Target, the addiction module toxin RelE: MRIYSKSTLIEFWKKNPKSEKQLRAFYSIIKNTEFKNSNEVIALFNTADVVKDGKIIFNICRNDFRLIVKFNYQKHAAFIRFIGTHKEYDKLNIESL

Starting antibody Fv, with each chain numbered sequentially: VH: QVQLVQSGAEVKKPGSSVKVSCKASGYTFSDYEISWVRQAPGQGLEYLGIIDILFDSTNYNEKFKGRVTITADKSTSTAYMELSSLRSEDTAVYYCARGTDLRTLRSGAMGVWGQGTMVTVSS VL: DVVMTQSPLSLPVTLGQPASISCRSSQSLVYSEGKSLLYWFQQRPGQSPRRLIYEASNRDSGVPDRFSGSGSGTDFTLKISRVEAEDVGVYYCMQSLKGRYTFGQGTKLEIK

Folding the sequences together gives this model.
Amino acid sequence: MRIYSKSTLIEFWKKNPKSEKQLRAFYSIIKNTEFKNSNEVIALFNTADVVKDGKIIFNICRNDFRLIVKFNYQKHAAFIRFIGTHKEYDKLNIESL
Amino acid sequence: QVQLVQSGAEVKKPGSSVKVSCKASGYTFSDYEISWVRQAPGQGLEYLGIIDILFDSTNYNEKFKGRVTITADKSTSTAYMELSSLRSEDTAVYYCARGTDLRTLRSGAMGVWGQGTMVTVSS
Amino acid sequence: DVVMTQSPLSLPVTLGQPASISCRSSQSLVYSEGKSLLYWFQQRPGQSPRRLIYEASNRDSGVPDRFSGSGSGTDFTLKISRVEAEDVGVYYCMQSLKGRYTFGQGTKLEIK
């Protein structure tokens, strides 16, 4: 999958250094894997949550951080819609992302 | 050479908690998921939950959410399952099993199993 | 949750004869074109479960070729071409869709 964008992840882990190792691993897995649908994503990431509109929620560093990615399977693209703390996540309107 | 070795049998009173360990060897611990399953005497298999060790994230069977906690210690290559507020119906053999390799999409669910840990809850 | 239903629940078989176990899921287990998240496990008396078949039809390493899995979507079959004494035990199907694993009730295979 093409990821839009790596710079969003880099900016986050520079501010949150404990997330760097896991976000690099996440980026590598998504970049090197072609997913055809959400079932394939969940088959790999058994702890991720599928939500509306092609969005999938990933947990990073236990429950410290939430990562929301919108997948366009037809375009082979993954869009980073949100990365932040659990507190920042709790304030989101996920439908607007 | 891939092994999951669990802690020994336990006898517990109702209302207490139990923590079962699962020590992994022969592979890169953080690359794989660990899941937990139980089997009551004479009964079938029941899924408890899973941990994605690379990201330290969990998913639980809703039946046990609130009573079960699954954790991992990367420094010791050991996964743990803790079940609280024990009842007599929690008497079972508890198994850990290694799941999918997160880097290769290979192996699939529950390819390697621990030997099981008998937990007896009696009043 | 996805409900997994096995039949029969008890399977007496004459030594050397074939055996067949059915598993049905309440939802399609297809996660990719031609691939289903369906697994078969064997539990011999007093032992931990052992995976036999992954993704409906793929035999694990070290599993004898007399074991075969077939099916797709919602209907699956485990076959043993010639039952041997060591095949006694309970057989479970399992699905892994959405990371919420569920098992069939189990099929107890016995030599009659």

The site centred on RelE's Phe45–Asn46–Thr47 loop and the nearby helices. Heavy Glu33 and Ile50 met target Asn46, while heavy Ser57 and Asn59 met target Thr47. Heavy Phe55 lay in a largely hydrophobic patch that included target Phe26, Phe45 and Ile60, and heavy Leu102 and Leu105 covered target Leu44. The first light-chain CDR loop ran along the target between Lys36 and Ala43. All structures and outcomes here were computer predictions, not laboratory measurements. Each trial modified the reference, meaning the best design up to that point.

Trial 1, heavy S57T/L102Y, gave a predicted loss. Heavy Ser57 had hydrogen-bonded to target Thr47, and heavy Leu102 had rested against target Leu44. Both replacements added bulk at existing contacts, so crowding was plausible, but the variant could not be placed reliably on RelE.

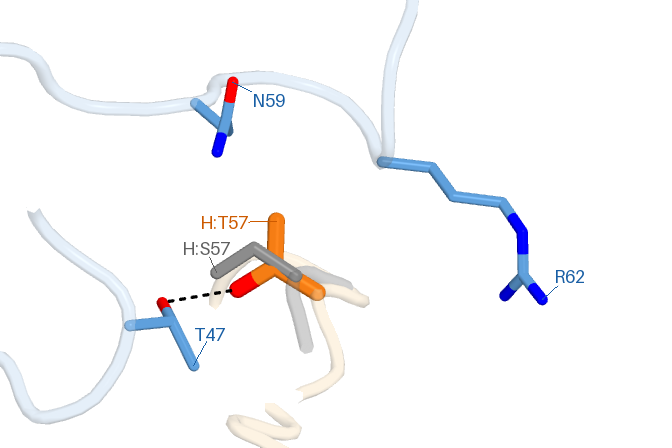
Heavy S57T near target Thr47, Asn59 and Arg62, with the old side chain gray, the new one orange and target residues blue. Each close-up shows one of several predicted models, with close polar atoms joined by dashes; only those that persist from model to model count as bonds in the text.

In trial 2, heavy L54V/T100I was disfavored by the calculation. Heavy Leu54 had touched target Ala25 and made a backbone hydrogen bond to target Gln22, while heavy Thr100 had only grazed target Ala43 and Asn46. Valine shortened one side chain and isoleucine removed the other's hydroxyl, but no dependable structure showed which mattered.

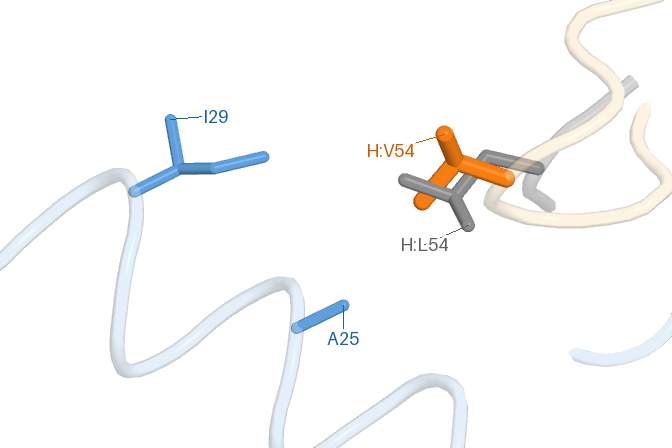
Heavy L54V beside target Ala25 and Ile29.

Trial 3 combined heavy E33L/F55N with light S32E and was expected to yield a much weaker binder. Leucine could not reproduce heavy Glu33's hydrogen bond to target Asn46, and asparagine offered the hydrophobic patch no ring. Light Ser32, a hydrogen-bond partner of target Glu40, became an acid that might repel it. Any of these could have contributed, and the binding geometry was uncertain.

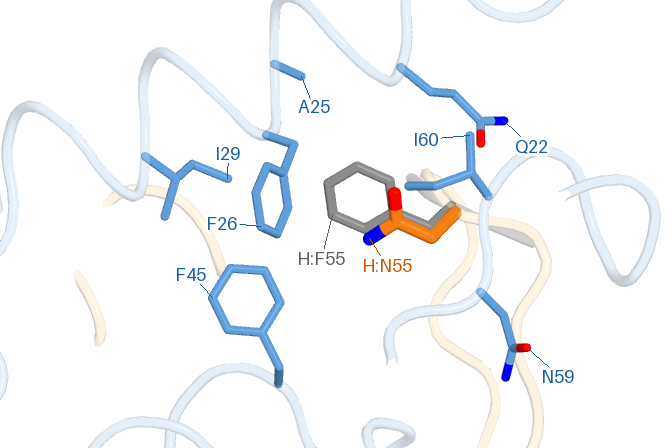
Heavy F55N, laid onto the earlier design's pose, among target residues including Phe26, Phe45 and Ile60.

Heavy S57D/L105R, in trial 4, was predicted to diminish binding. Charged residues replaced both the serine bonded to target Thr47 and the leucine lying against target Thr33 and Leu44. No trustworthy complex emerged, and the two effects could not be separated.

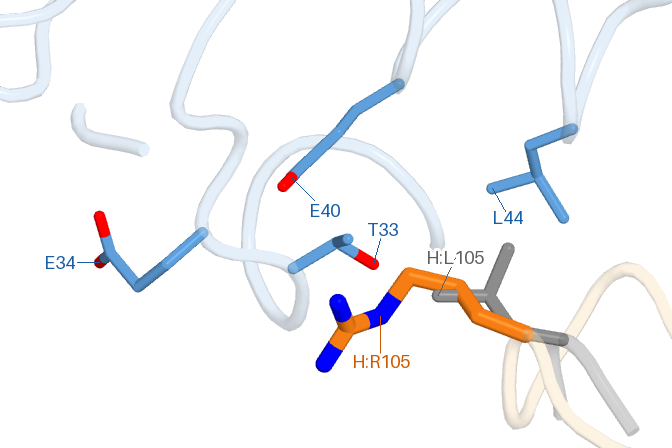
Heavy L105R with target Thr33, Glu34, Glu40 and Leu44.

Trial 5, heavy E33R/T100R with light Y31R, brought a predicted loss. Heavy Glu33 had bonded to target Asn46, with heavy Thr100 close by, and light Tyr31 had spread over target Asn39, Glu40 and Ala43. Three long cations may have suited these surfaces poorly, though their positions remained unresolved.

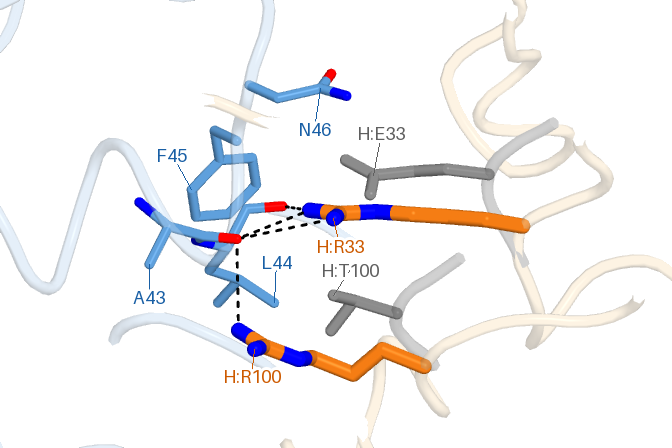
Heavy E33R/T100R near target Ala43, Leu44, Phe45 and Asn46.

Trial 6 paired heavy T100E with light L37F/L97N, which the calculation strongly disfavored. Heavy Thr100 and light Leu37 had both brushed target Ala43, and light Leu97 had leaned on target Asn39. Charge, size and polarity changed together, and without a credible pose the cause stayed open.

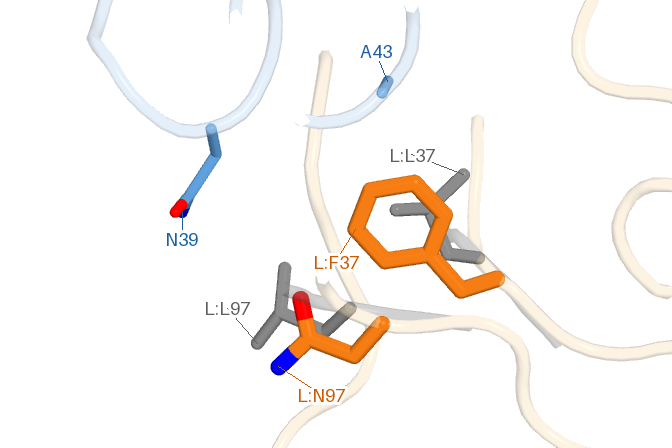
Light L37F/L97N with target Asn39 and Ala43.

Trial 7, heavy D52N alone, produced a predicted gain and became the reference. The aspartate had scarcely reached target Thr47, whereas the asparagine settled against it, and heavy Glu33 added a hydrogen bond to the backbone of target Asn46. In exchange, heavy Phe55 left target Ala25 and Ile29, and heavy Asp56 lost its backbone bond with target Arg62. A neutral residue of similar size was perhaps easier to bury against this loop than an acid.

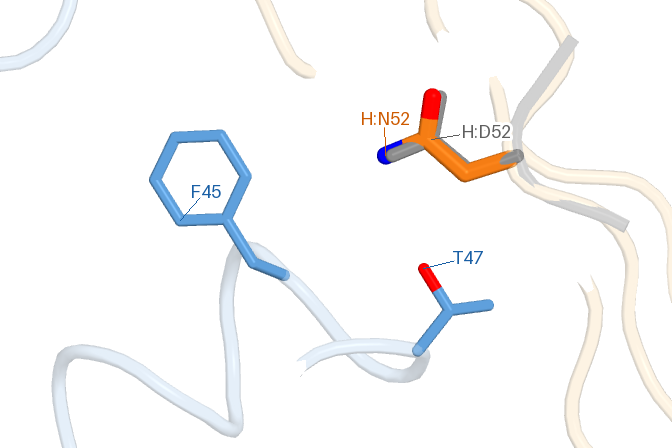
Heavy D52N beside target Phe45 and Thr47.

In trial 8, heavy D56E/L105K was predicted to boost binding greatly, and both replacements were carried forward. Heavy Glu56 still lay against target Arg62, and heavy Lys105 against target Thr33 and Leu44, while light Leu97 lost touch with target Asn39. Glutamate's longer reach may have suited the arginine, and lysine's hydrocarbon stem could stand in for leucine. The contacts, however, did not explain so large a change or single out either replacement.

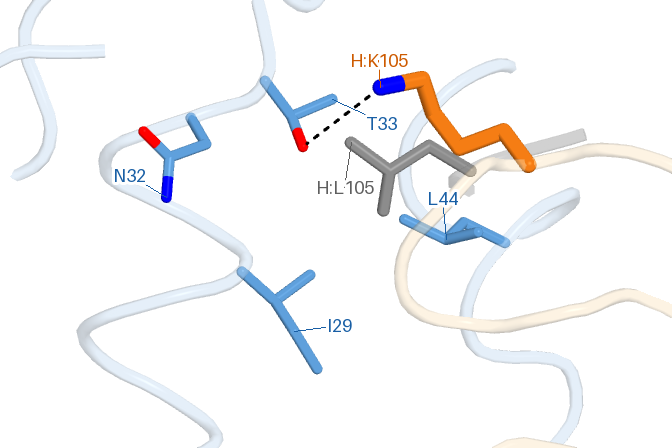
Heavy L105K with target Ile29, Asn32, Thr33 and Leu44.

Light E33D, in trial 9, gave a large predicted loss. Neither the reference's glutamate nor the new aspartate held a steady target contact. Elsewhere, heavy Asn59 and light Tyr31 lost hydrogen bonds to target Asn46 and Asn37, respectively, and heavy Leu102 left target Leu44, although heavy Thr100 and light Ser32 gained contacts. The effect appeared indirect, with no clear local cause.

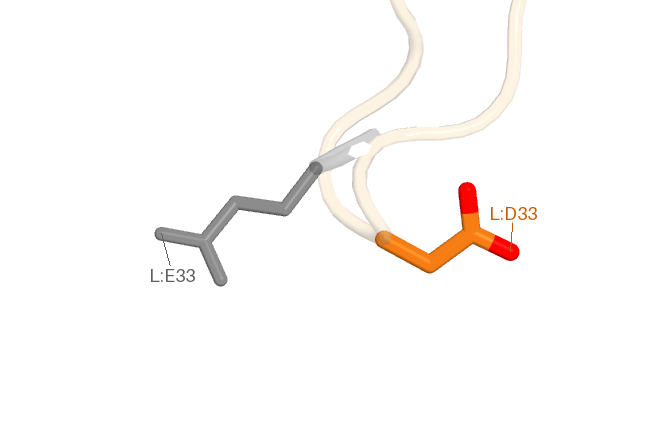
Light E33D, with the old binder laid onto the new pose and no target residue close enough to draw.

Trial 10 introduced heavy I50F/D101E, and the variant was expected to be a far weaker binder. Heavy Ile50 had sat against target Asn46, while heavy Asp101 had only skimmed target Leu44. A phenyl ring might have crowded the central loop, but no reliable pose confirmed this or cleared the other replacement.

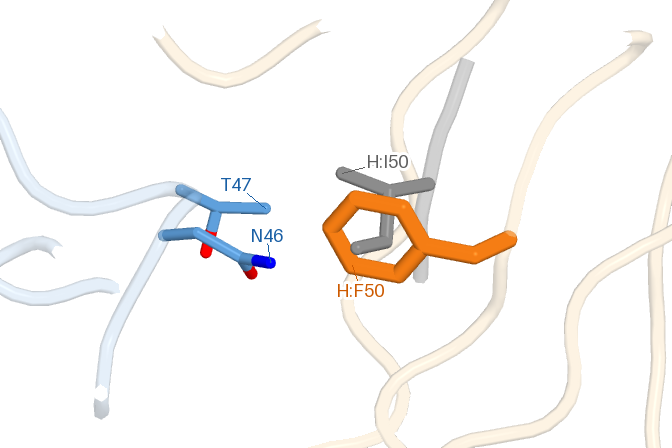
Heavy I50F beside target Asn46 and Thr47.

In trial 11, heavy S57G/R103T was sharply disfavored by the calculation. Glycine gave up serine's hydrogen bond to target Thr47 and most of its contact with target Asn59. Threonine lost arginine's faint touch on target Ala25, Ser28 and Ile29. Heavy Thr100 and Lys105 picked up contacts as light Lys98 and Gly99 lost theirs. The missing serine hydroxyl was a plausible contributor, though it was not isolated.

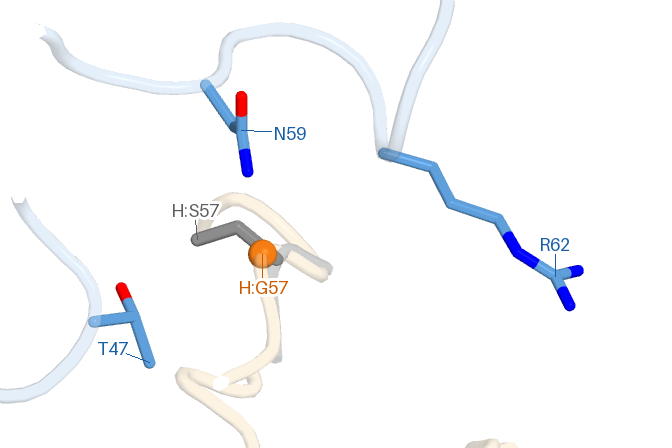
Heavy S57G near target Thr47, Asn59 and Arg62.

Trial 12, heavy E56Y, was predicted to diminish binding. Tyrosine still lay against target Arg62 but offered no opposite charge, which suggested that an acid suited this position better. Light Glu33 gained a salt bridge to target Lys36, while light Leu37 and Lys98 parted from target Ala43 and Ile42, respectively.

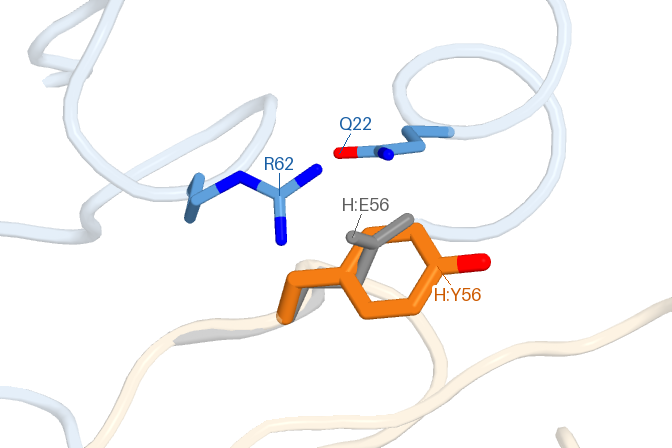
Heavy E56Y with target Gln22 and Arg62.

Heavy S57R, alone in trial 13, led to a large predicted loss. Serine had fitted against target Thr47 and Asn59, whereas the arginine variant found no convincing placement. Together with the threonine, aspartate and glycine variants, this suggested a preference for a very small side chain that could still hydrogen-bond.

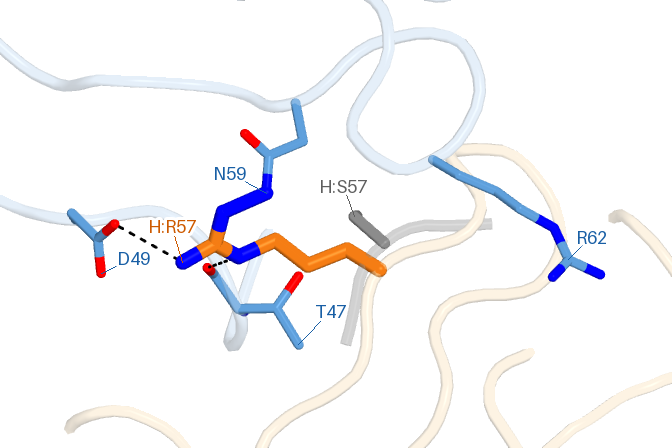
Heavy S57R among target Thr47, Asp49, Asn59 and Arg62.

Trial 14, heavy T104K/S107P with light Y101Q, was favored by the calculation and became the reference. Heavy Pro107 rested on target Ala43, where serine had made no lasting contact. Heavy position 104 stayed off the target, and light position 101 lost a marginal touch on target Asn46. New hydrogen bonds joined heavy Glu56 to target Gln22 and heavy Thr100 to target Asn46. Proline may have steadied its loop, but the credit belonged to the three replacements jointly.

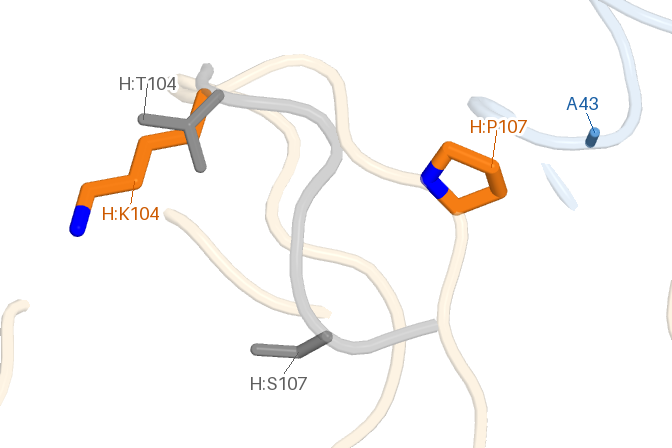
Heavy T104K/S107P with target Ala43, the old binder laid onto the new pose.

In trial 15, heavy N52Y was predicted to diminish binding severely. Where asparagine had met target Thr47, tyrosine pressed on target Phe45 and Asn46 and hydrogen-bonded to the backbone of target Leu44 and Asn46. However, heavy Glu33 lost its bond to that asparagine's backbone, heavy Ile50 lost its packing there, and heavy Glu56 lost its bond to target Gln22. The large ring apparently made its contacts at its neighbours' expense.

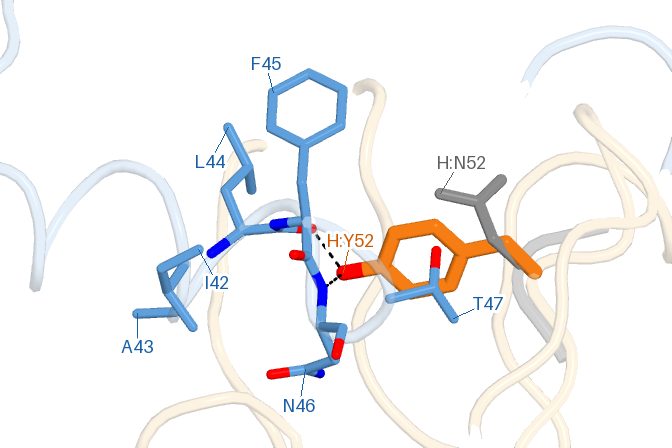
Heavy N52Y along target Ile42 through Thr47.

The best design came from trial 14 and was expected to be a much stronger binder than the start. It carried heavy D52N/D56E/T104K/L105K/S107P and light Y101Q: VH: QVQLVQSGAEVKKPGSSVKVSCKASGYTFSDYEISWVRQAPGQGLEYLGIINILFESTNYNEKFKGRVTITADKSTSTAYMELSSLRSEDTAVYYCARGTDLRKKRPGAMGVWGQGTMVTVSS VL: DVVMTQSPLSLPVTLGQPASISCRSSQSLVYSEGKSLLYWFQQRPGQSPRRLIYEASNRDSGVPDRFSGSGSGTDFTLKISRVEAEDVGVYYCMQSLKGRQTFGQGTKLEIK

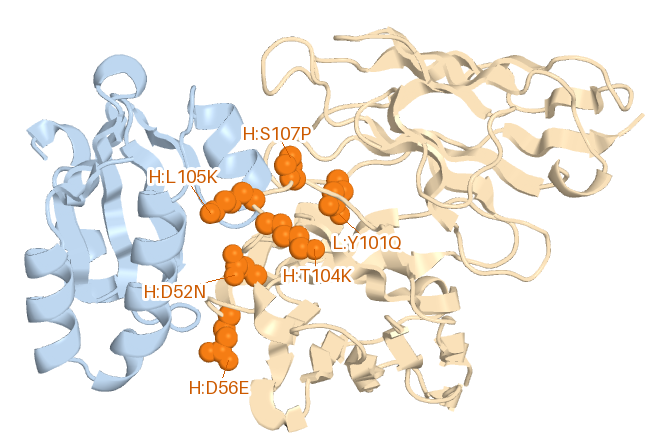
The whole final complex, with the target pale blue, the binder pale orange and side chains that differ from the start as orange spheres.

Overall, the predictions favored a closely fitted, mostly polar surface around target Asn46 and Thr47: hydrogen-bonding Glu33, Ser57 and Thr100, aliphatic Ile50 and compact, neutral Asn52, all on the heavy chain. Around that core, the favored design kept aromatic heavy Phe55 in the hydrophobic patch and acidic heavy Glu56 in a salt bridge with target Arg62. Heavy Leu102, Pro107 and the stem of Lys105 supplied nonpolar cover for target Ala43 and Leu44. Light Tyr31 and Ser32 engaged target Glu40, and light Glu33 paired with target Lys36.

Single replacements gave the clearest guidance on what to avoid: the predictions disfavored aspartate or tyrosine at heavy 52, tyrosine at heavy 56, arginine at heavy 57 and a shorter acid at light 33. Preferences elsewhere rested on combined replacements or modelled contacts and were less certain. Near the central loop, the calculation favored modest changes that preserved the neighbouring hydrogen bonds over bulky ones that displaced them.